Antibody Fv design against a gammaproteobacterial AMP-binding protein

The site on this AMP-binding protein from Gammaproteobacteria posed a mixed chemical problem. One short loop set two acids, a leucine and an arginine side by side, with more leucines on the neighbouring helix and strand. A binder had to cover nonpolar surface while leaving charges and backbone polar groups with suitable partners.

Target sequence: TPDNIALVFEGEELTYRELNERANQLAHAIRQNYQQQCNQPMPADTLVALYLERSLEMVISILAILKAGGAYVPISPEYPPERTVFILNDTKAPLLVTQRQHLTVLEELLSDELRAPLLMVADGEQVTEGLPIENLESVSGSGDLAYVIYTSGTTGQPKGV

Starting Fv: VH: QVQLQQSGAELVKPGASVKLSCKASGYTFTDYDNQWVKQRPGQGLEWIGEIIVSTGKTNYNQKFKGKATLTVDTSSSTAYMQLSSLTSEDSAVYYCANVKRIDAYWGQGTTLTVSS VL: DVVMTQTPLSLPVSLGDQASISCRSSQSLEDDYGRTNLHWYLQKPGQSPKLLIYKVSKRYSGVPDRFSGSGSGTDFTLKISRVEAEDLGVYFCSQSMRITITFGGGTKLEIK

Co-folded model of the target and the binder:
């Protein structure tokens, strides 16, 4: 039921309704930022990188990317810097969702890039303030791609779900 | 060291198509994002688009969609741009560039003249 | 598309003078976290463009410290503290905040 607890992390709890509403708000923010960057609606399967610690924000962000019609590219903050840069350069993701604690590290990592993803923060007040909480309309197209992962010793390959 | 050799000058008639080439000499063509830029005399630079060599993914300036088609041949380390339905507005010098991080190495340019 | 407007279009100078070139964008070039992908290129006569300054103020490798960039939001400036003969050519600003890259119209630096 929507009022049951859906997610617990380190003493914080969200109901199914709260999780869905927060994911919807972030999904709208993702689409708005893409529209501003590219002057067009976000296409299905647009890559959105994630640079997040395990958290409520991580779960919300994954759902938000999928609700927006995109595919997520997970990047652990624990990866060596060169691996993070490789993944970002190989995917050319137009957006990267992160946490405030990582902004300084990401600024340093991306300082020598002519083009870098637009950064979005999943944590903090006002990230989604005033954005709709309603479910998004489905994006038309073949949105089969949900995520891209990179494994040690191989080039990452898209996986359909 | 990356070097980019572009194909020679072209003189073509309106309505034709042309395929320009950009050959990389260096260690690893697939590390780069290949980009194309148009420059008409007395005018600035216009970005046409890019092809990410490792994946073949393209992004085009909307102004050039339907005009330009970007491809790569990794076996020969060569990028191509085909321009279709040529008009006098397509007469320009066309540059390619291989971009990796902040290193943006440019070809020498190819002059295209579209004239009846 | 983000329109980039440069002034002046032509800048005649004497060697040793200071030169200043303005670039204005039709939209802010800052993301919500203060990051700005605004760059400057120099195209010397008969050559392709080459990167000079990236991310507003960072000098590319080998660029002399007489070149400096500044600005924020929609207004950016390239300064050359003492113009030398090798600095002559056309300067372009460029933004890469969007997938579609755009350039200013260029400023020709030339001898009076």
């Amino acid at each position: 039921t929507p009022d049951n607890i859906a997610l617990v992390f380190e003493g914080e709890e969200l109901t199914y309704r709260e999780l869905n509403e927060r994911a919807n708000q972030l999904a709208h923010a993702i689409r708005q930022n893409y529209q501003q960057q590219c002057n067009q609606p976000m296409p299905a399967d647009t890559l959105v990188a994630l640079y997040l610690e395990r958290s409520l924000e991580m779960v919300i962000s994954i759902l938000a990317i999928l609700k927006a019609g995109g595919a997520y590219v997970p990047i652990s903050p624990e990866y060596p810097p060169e691996r993070t840069v490789f993944i970002l350069n190989d995917t050319k993701a137009p957006l990267l969702v992160t946490q405030r604690q990582h902004l300084t590290v990401l600024e340093e990592l991306l300082s020598d890039e002519l083009r870098a993803p637009l950064l979005m923060v999943a944590d903090g007040e006002q990230v989604t303030e005033g954005l709709p909480i309603e479910n998004l309309e489905s994006v038309s197209g073949s949105g089969d791609l949900a995520y891209v992962i990179y494994t040690s010793g191989t080039t990452g390959q898209p996986k359909g779900v | 060291q990356v070097q980019l050799q572009q194909s020679g000058a072209e003189l073509v008639k309106p309505g034709a198509s042309v395929k320009l080439s950009c050959k990389a000499s260096g260690y690893t063509f697939t590390d780069y994002d290949n980009q194309w830029v148009k420059q008409r005399p007395g005018q600035g630079l216009e970005w046409i688009g890019e092809i990410i060599v490792s994946t073949g993914k393209t992004n085009y300036n909307q102004k050039f969609k339907g005009k330009a088609t970007l491809t790569v041949d990794t076996s020969s380390s060569t990028a191509y741009m085909q321009l279709s339905s040529l008009t006098s507005e397509d007469s320009a010098v066309y540059y390619c560039a291989n971009v990796k991080r902040i290193d943006a190495y440019w070809g020498q340019g190819t002059t295209l003249t579209v004239s009846s | 598309d983000v329109v980039m407007t440069q002034t002046p279009l032509s800048l005649p100078v004497s060697l040793g003078d200071q030169a200043s070139i303005s670039c204005r964008s039709s939209q802010s070039l800052e993301d919500d976290y203060g990051r700005t992908n605004l760059h400057w290129y120099l195209q010397k006569p008969g050559q392709s463009p080459k990167l000079l300054i990236y991310k507003v103020s960072k000098r590319y490798s080998g660029v002399p410290d007489r070149f400096s960039g500044s600005g924020s939001g929609t207004d950016f400036t390239l300064k050359i503290s003492r113009v030398e003969a090798e600095d002559l050519g056309v300067y372009f600003c460029s933004q890469s905040m969007r997938i579609t890259i755009t350039f200013g119209g260029g400023t020709k630096l030339e001898i009076k």

All structures and binding outcomes here came from computation, not experiment. Binder residues carry HC (heavy chain) or LC (light chain), and residues without a prefix belong to the target. Numbering runs sequentially along each chain, not by an antibody scheme.

1. The starting Fv, the first working design, received HC p.Arg101His, LC p.Tyr54Arg and LC p.Ile99Val. HC Arg101, in CDR-H3, had touched Val85 and formed a salt bridge with Glu113. Framework LC Tyr54 had hydrogen-bonded to Asp112, while LC Ile99, in CDR-L3, had touched Cys38 and bonded through its backbone to Arg115. Predicted effect on the binder's hold: far looser. The variant could not be placed reliably, leaving the cause unresolved.

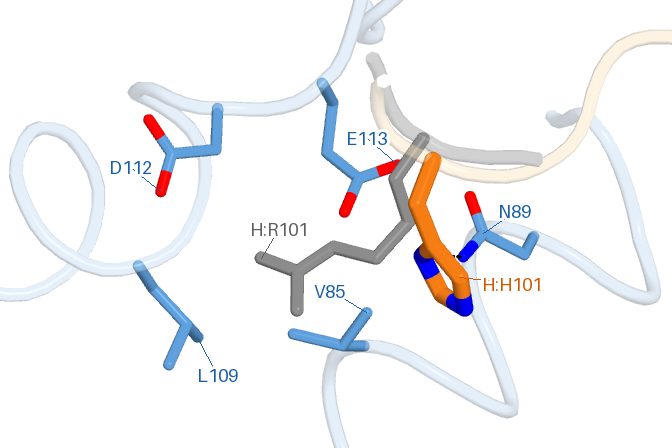
HC p.Arg101His near Val85 and Glu113, with the old side chain gray, the new one orange and target residues blue. Only one of the repeated predictions is pictured each time, with dashes for its possible hydrogen bonds; the text goes by what most predictions agree on, which may be fewer bonds.

2. This trial combined HC p.Arg101Lys, HC p.Ile102Tyr and LC p.His39Ser. Beside the HC Arg101 salt bridge, HC Ile102 had rested against Asp112, Glu113 and Leu114. LC His39, in CDR-L1, had touched Leu114 and hydrogen-bonded to its backbone. Owing to these substitutions, the modelled complex weakened greatly. No dependable structure emerged, but keeping a positive charge at HC 101 was evidently insufficient in this combination.

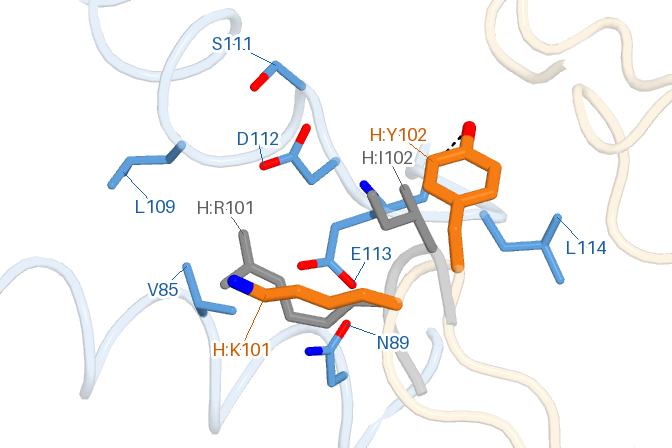
HC p.Arg101Lys and HC p.Ile102Tyr with Val85, Asp112, Glu113 and Leu114.

3. LC p.Asp32Asn altered a CDR-L1 residue that had no steady target contact. Within the binder, this change increased predicted affinity, and it entered the working design. LC Asn32 made no lasting contact either, although HC Arg101 gained a hydrogen bond to the Leu109 backbone. Removing a negative charge may have helped indirectly against an acidic target, but local contacts did not explain the gain.

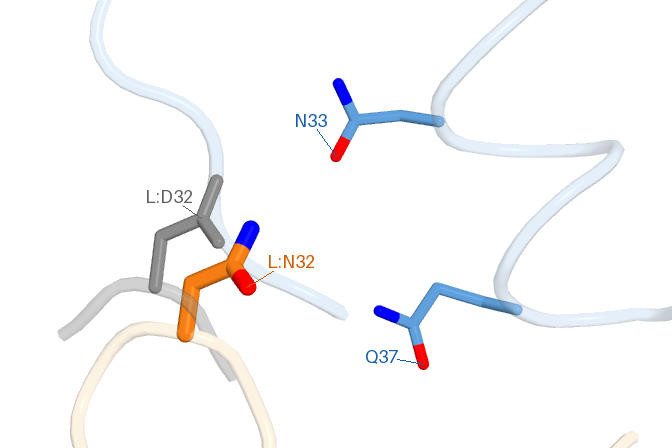
LC p.Asp32Asn with target residues Asn33 and Gln37.

4. The substitutions were HC p.Asp33Ser, HC p.Arg101Tyr and LC p.Ile101Asp. HC Asp33, in CDR-H1, had touched Lys92 and paired with Arg115, which LC Ile101 only grazed. HC Arg101 had engaged Val85, Leu109 and Glu113. The variant was expected to bind far more weakly than the working design. Its placement was uncertain, though removing the partners of both Arg115 and Glu113 was a plausible cause.

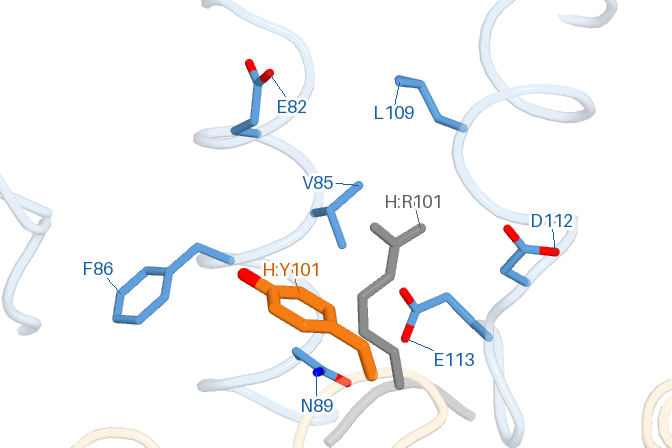
HC p.Arg101Tyr with Val85, Phe86, Asn89 and Glu113.

5. HC p.Arg101Gln, LC p.Tyr54Met and LC p.Ile101Val replaced, respectively, the partner of Glu113, a hydrogen-bond donor to Asp112 and a marginal neighbour of Arg115. Computed effect on the hold: much looser. No trustworthy pose resulted. Glutamine lacks the charge and methionine the hydroxyl, so the loop's acids may have been left poorly matched.

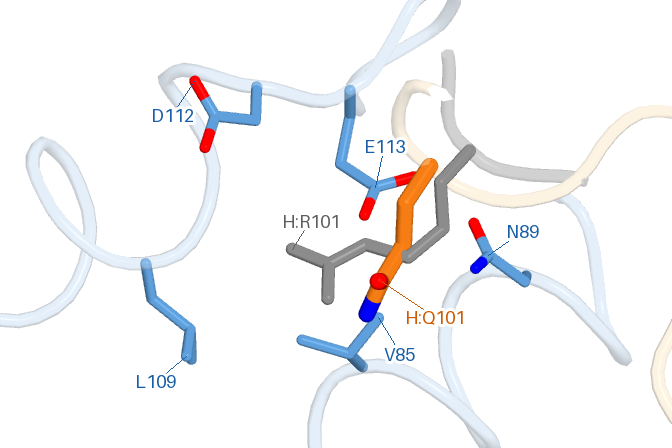
HC p.Arg101Gln with Val85, Leu109 and Glu113.

6. This trial joined HC p.Ser54Gly, LC p.Tyr33Glu and LC p.Ile99Trp. HC Ser54, in CDR-H2, had hydrogen-bonded to Asp90. LC Tyr33, in CDR-L1, had covered Leu103, Leu119 and Val121, and LC Ile99 had touched Tyr34 and Cys38. With these substitutions, the modelled complex stayed about as stable, and the working design was retained. The Asp90 bond vanished, and LC Glu33 kept Leu103 but approached the like-charged Glu107. LC Trp99 spread over Cys38, Lys92, Ala93, Pro94 and Arg115 with its backbone bond intact, perhaps offsetting those costs.

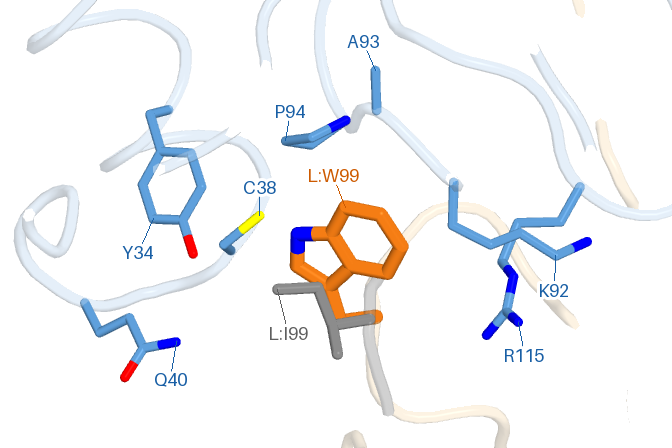
LC p.Ile99Trp with Cys38, Lys92, Pro94 and Arg115.

7. HC p.Arg101Lys was paired with LC p.Tyr33Asn and LC p.Arg98Phe. The old residues had supplied, in order, the Glu113 salt bridge, cover for Leu103 and Leu119, and a CDR-L3 contact with Gln37. These changes sharply decreased predicted affinity, and the binding geometry was unresolved. Lysine may not reproduce arginine's broad, flat hydrogen-bonding group, although its effect was not isolated.

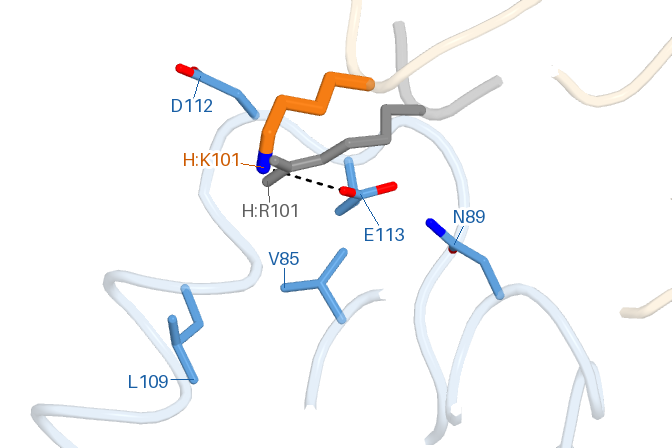
HC p.Arg101Lys with Val85, Asn89, Leu109 and Glu113.

8. HC p.Ser54Asp, LC p.His39Lys and LC p.Tyr54Ser replaced residues that had hydrogen-bonded to Asp90, the Leu114 backbone and Asp112, respectively. Much weaker binding was expected than for the working design. Without a reliable pose the reasons remained conjecture: an acid facing Asp90, a charge beside Leu114, or a serine too short to reach Asp112.

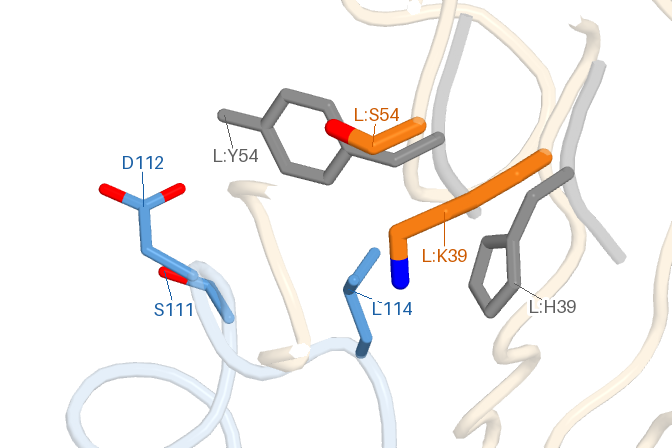
LC p.Tyr54Ser and LC p.His39Lys, overlaid on the earlier design's pose, with Ser111, Asp112 and Leu114.

9. The light chain received LC p.Tyr33Leu, LC p.Ser96Glu and LC p.Ile99Glu. LC Tyr33 had lain on the patch around Leu119. In CDR-L3, LC Ser96 had bonded to the Leu114 backbone and LC Ile99 had met Tyr34, Cys38 and Arg115. Predicted effect on the hold: far looser. No convincing arrangement was found. Glutamates may have been too costly to bury where a small polar residue and a hydrophobic one had sat.

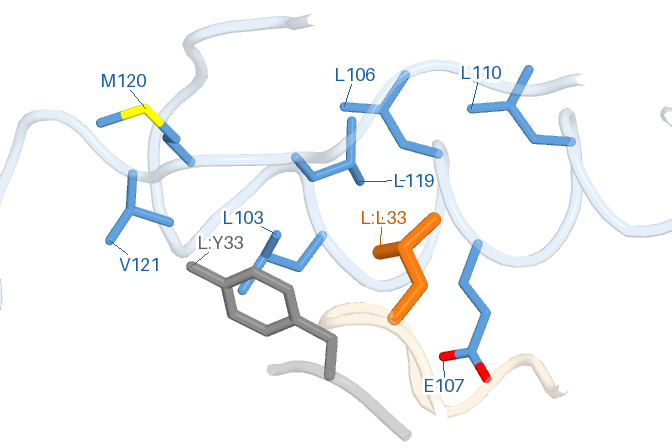
LC p.Tyr33Leu with Leu103, Leu119 and Val121.

10. This trial tested HC p.Glu50Tyr, HC p.Arg101Trp and LC p.Lys55Ser. HC Glu50, in CDR-H2, had paired with Arg115, and HC Arg101 with Glu113. LC Lys55, in CDR-L2, had touched Ser111 and bonded to the Leu110 backbone. Owing to these substitutions, the computed complex weakened severely and had no well-defined pose. Aromatic rings probably could not stand in for the salt bridges.

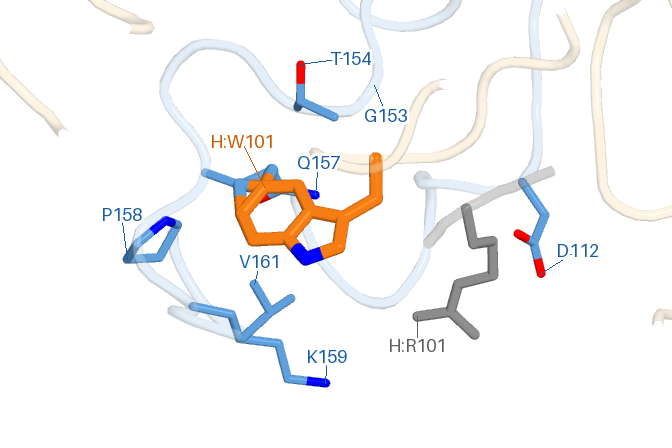
HC p.Arg101Trp with Asp112, Thr154, Gln157 and Pro158.

11. HC p.Gln35Arg changed a CDR-H1 residue that had only brushed Arg115. Within the binder, this change decreased predicted affinity. HC Arg35 sat close to Arg115, making repulsion the likely reason. Elsewhere, HC Ile102 gained a backbone-to-backbone hydrogen bond with Asp112, while HC Arg101 lost its bond to Leu109.

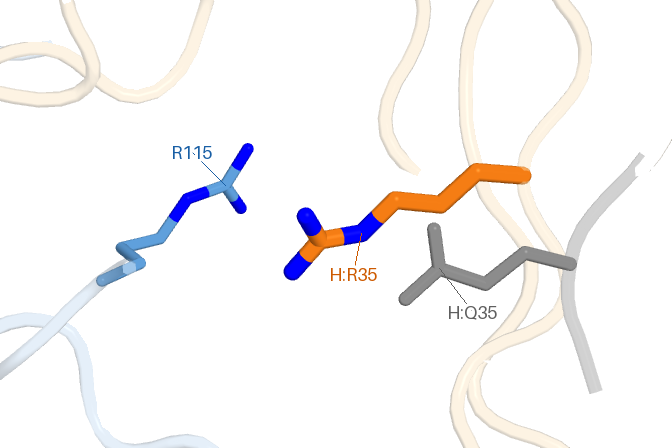
HC p.Gln35Arg with Arg115.

12. The substitutions were HC p.Thr55Gln, LC p.Arg35Asn and LC p.Arg98His. HC Thr55, in CDR-H2, had scarcely reached Asp90. LC Arg35, in CDR-L1, had touched Leu119 and bonded to the Pro117 backbone, and LC Arg98 had leaned on Gln37. The variant was expected to bind more tightly and became the working design. HC Gln55 hydrogen-bonded to the Thr91 backbone, LC Asn35 bonded to the Glu107 backbone and touched Ser111, and LC His98 made only glancing contacts. The pose shifted, bringing LC Asn32 onto Leu119, LC Tyr33 onto Leu106 and HC Arg101 onto Asn89, while the bonds to Asp90 and Leu109 were lost. The new amide hydrogen bonds and the reseating may both have helped, but no single substitution could be credited.

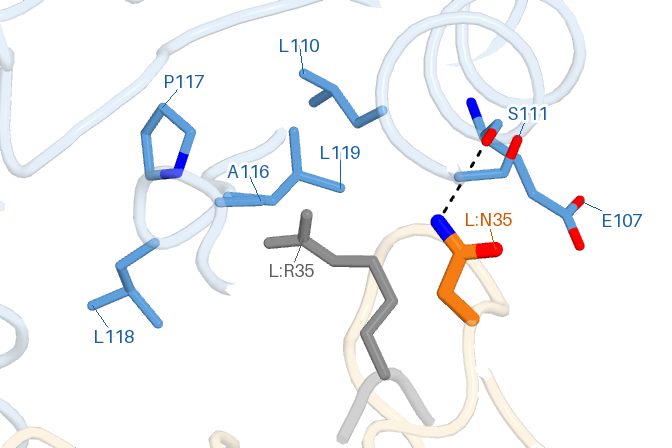
LC p.Arg35Asn with Glu107, Ser111, Pro117 and Leu119.

13. This trial combined HC p.Ile102Asn, LC p.Asn32Ile and LC p.Tyr33Met. HC Ile102 had lain along Asp112 to Leu114, and LC Asn32 against Leu119. LC Tyr33 had nestled among Leu106, Glu107, Leu110, Ala116, Pro117 and Leu119, bonding to the Pro117 backbone. Modelled effect on the hold: looser. LC Ile32 added Leu103 and Met120, but HC Asn102 hardly reached the loop and LC Met33 lost Ala116 and Pro117. Those losses apparently outweighed the gains.

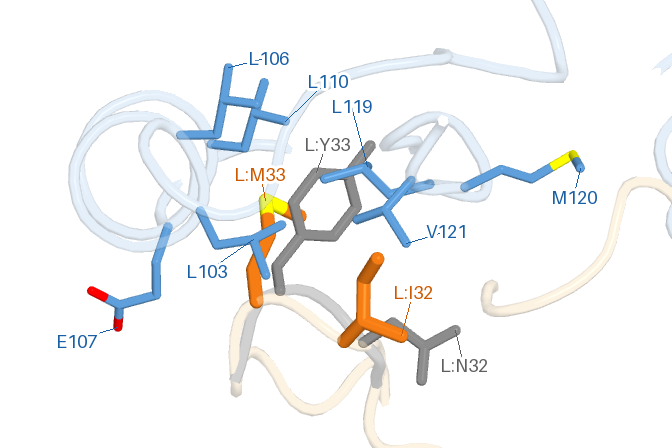
LC p.Tyr33Met and LC p.Asn32Ile with Leu103, Leu106, Leu110 and Leu119.

14. HC p.Lys57Leu, HC p.Ala104Ile and LC p.Glu30Val fell in CDR-H2, CDR-H3 and CDR-L1. HC Lys57 had grazed Tyr34, and the others had lacked stable contacts. Owing to these substitutions, the predicted complex strengthened, and all three were carried forward. HC Ile104 reached Leu114, whereas HC Leu57 and LC Val30 made no persistent contact. Fuller burial of Leu114 was a plausible, though unisolated, explanation. The gain came despite HC Asp31 approaching the like-charged Asp90.

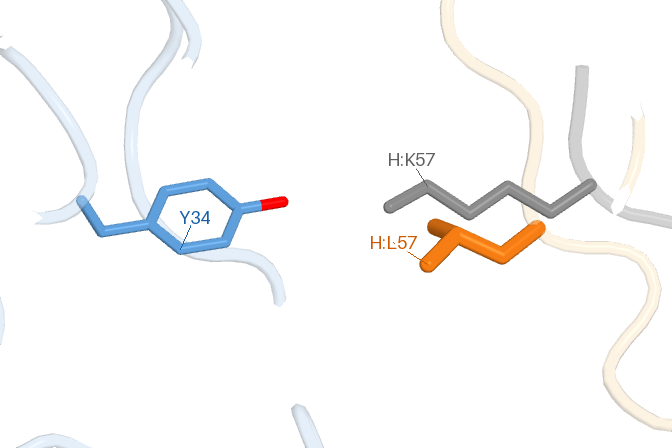
HC p.Lys57Leu with Tyr34.

15. The light chain received LC p.Asn32Leu, LC p.Tyr33Asp and LC p.Lys55Ile. LC Asn32 had touched Leu119, LC Tyr33 had covered the leucine patch and bonded to Pro117, and LC Lys55 had touched Ser111 and bonded to the Glu113 backbone. These changes decreased predicted affinity. LC Leu32 added Met120, but LC Asp33 lost Leu110, Ala116 and Pro117, and LC Ile55 only skimmed its neighbours. Lost backbone bonds and a carboxylate among leucines were the likely costs.

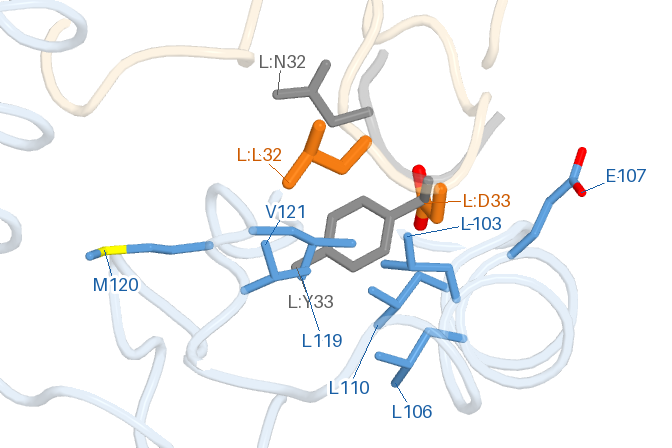
LC p.Tyr33Asp and LC p.Asn32Leu with Leu106, Glu107, Leu119 and Met120.

The best design was that of trial 14, predicted to bind far better than the start. It carried HC p.Thr55Gln, HC p.Lys57Leu, HC p.Ala104Ile, LC p.Glu30Val, LC p.Asp32Asn, LC p.Arg35Asn and LC p.Arg98His.

Final Fv: VH: QVQLQQSGAELVKPGASVKLSCKASGYTFTDYDNQWVKQRPGQGLEWIGEIIVSQGLTNYNQKFKGKATLTVDTSSSTAYMQLSSLTSEDSAVYYCANVKRIDIYWGQGTTLTVSS VL: DVVMTQTPLSLPVSLGDQASISCRSSQSLVDNYGNTNLHWYLQKPGQSPKLLIYKVSKRYSGVPDRFSGSGSGTDFTLKISRVEAEDLGVYFCSQSMHITITFGGGTKLEIK

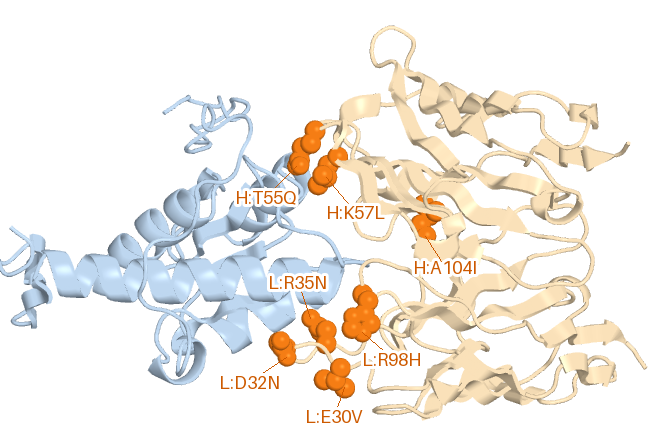
The whole final complex, with the target pale blue, the binder pale orange and side chains that differ from the start as orange spheres.

The predictions favored a binder that matched the loop from Asp112 to Arg115 residue by residue. Asp112 took a hydroxyl from LC Tyr54 and a positive charge from LC Lys58, Glu113 paired with HC Arg101, and Arg115 paired with HC Glu50 and the backbone of LC Ile99. Leu114 was covered by hydrophobic HC Ile102 and HC Ile104 together with LC His39, while the small LC Ser96 bonded to its backbone. Around this core, the predictions favored tyrosine at LC 33 on the leucine patch, and side chains that hydrogen-bond to target backbone: amides at HC 55 and LC 35, and lysine at LC 55.

The single substitutions argued for asparagine over aspartate at LC 32 and against arginine at HC 35, beside Arg115. Every variant lacking HC Arg101 was predicted to be far worse, although each carried other changes. Replacing LC Tyr33, likewise never tested alone, at best broke even. Overall, the predictions favored building on weakly engaged positions and avoiding the loss of established salt bridges and hydrophobic cover.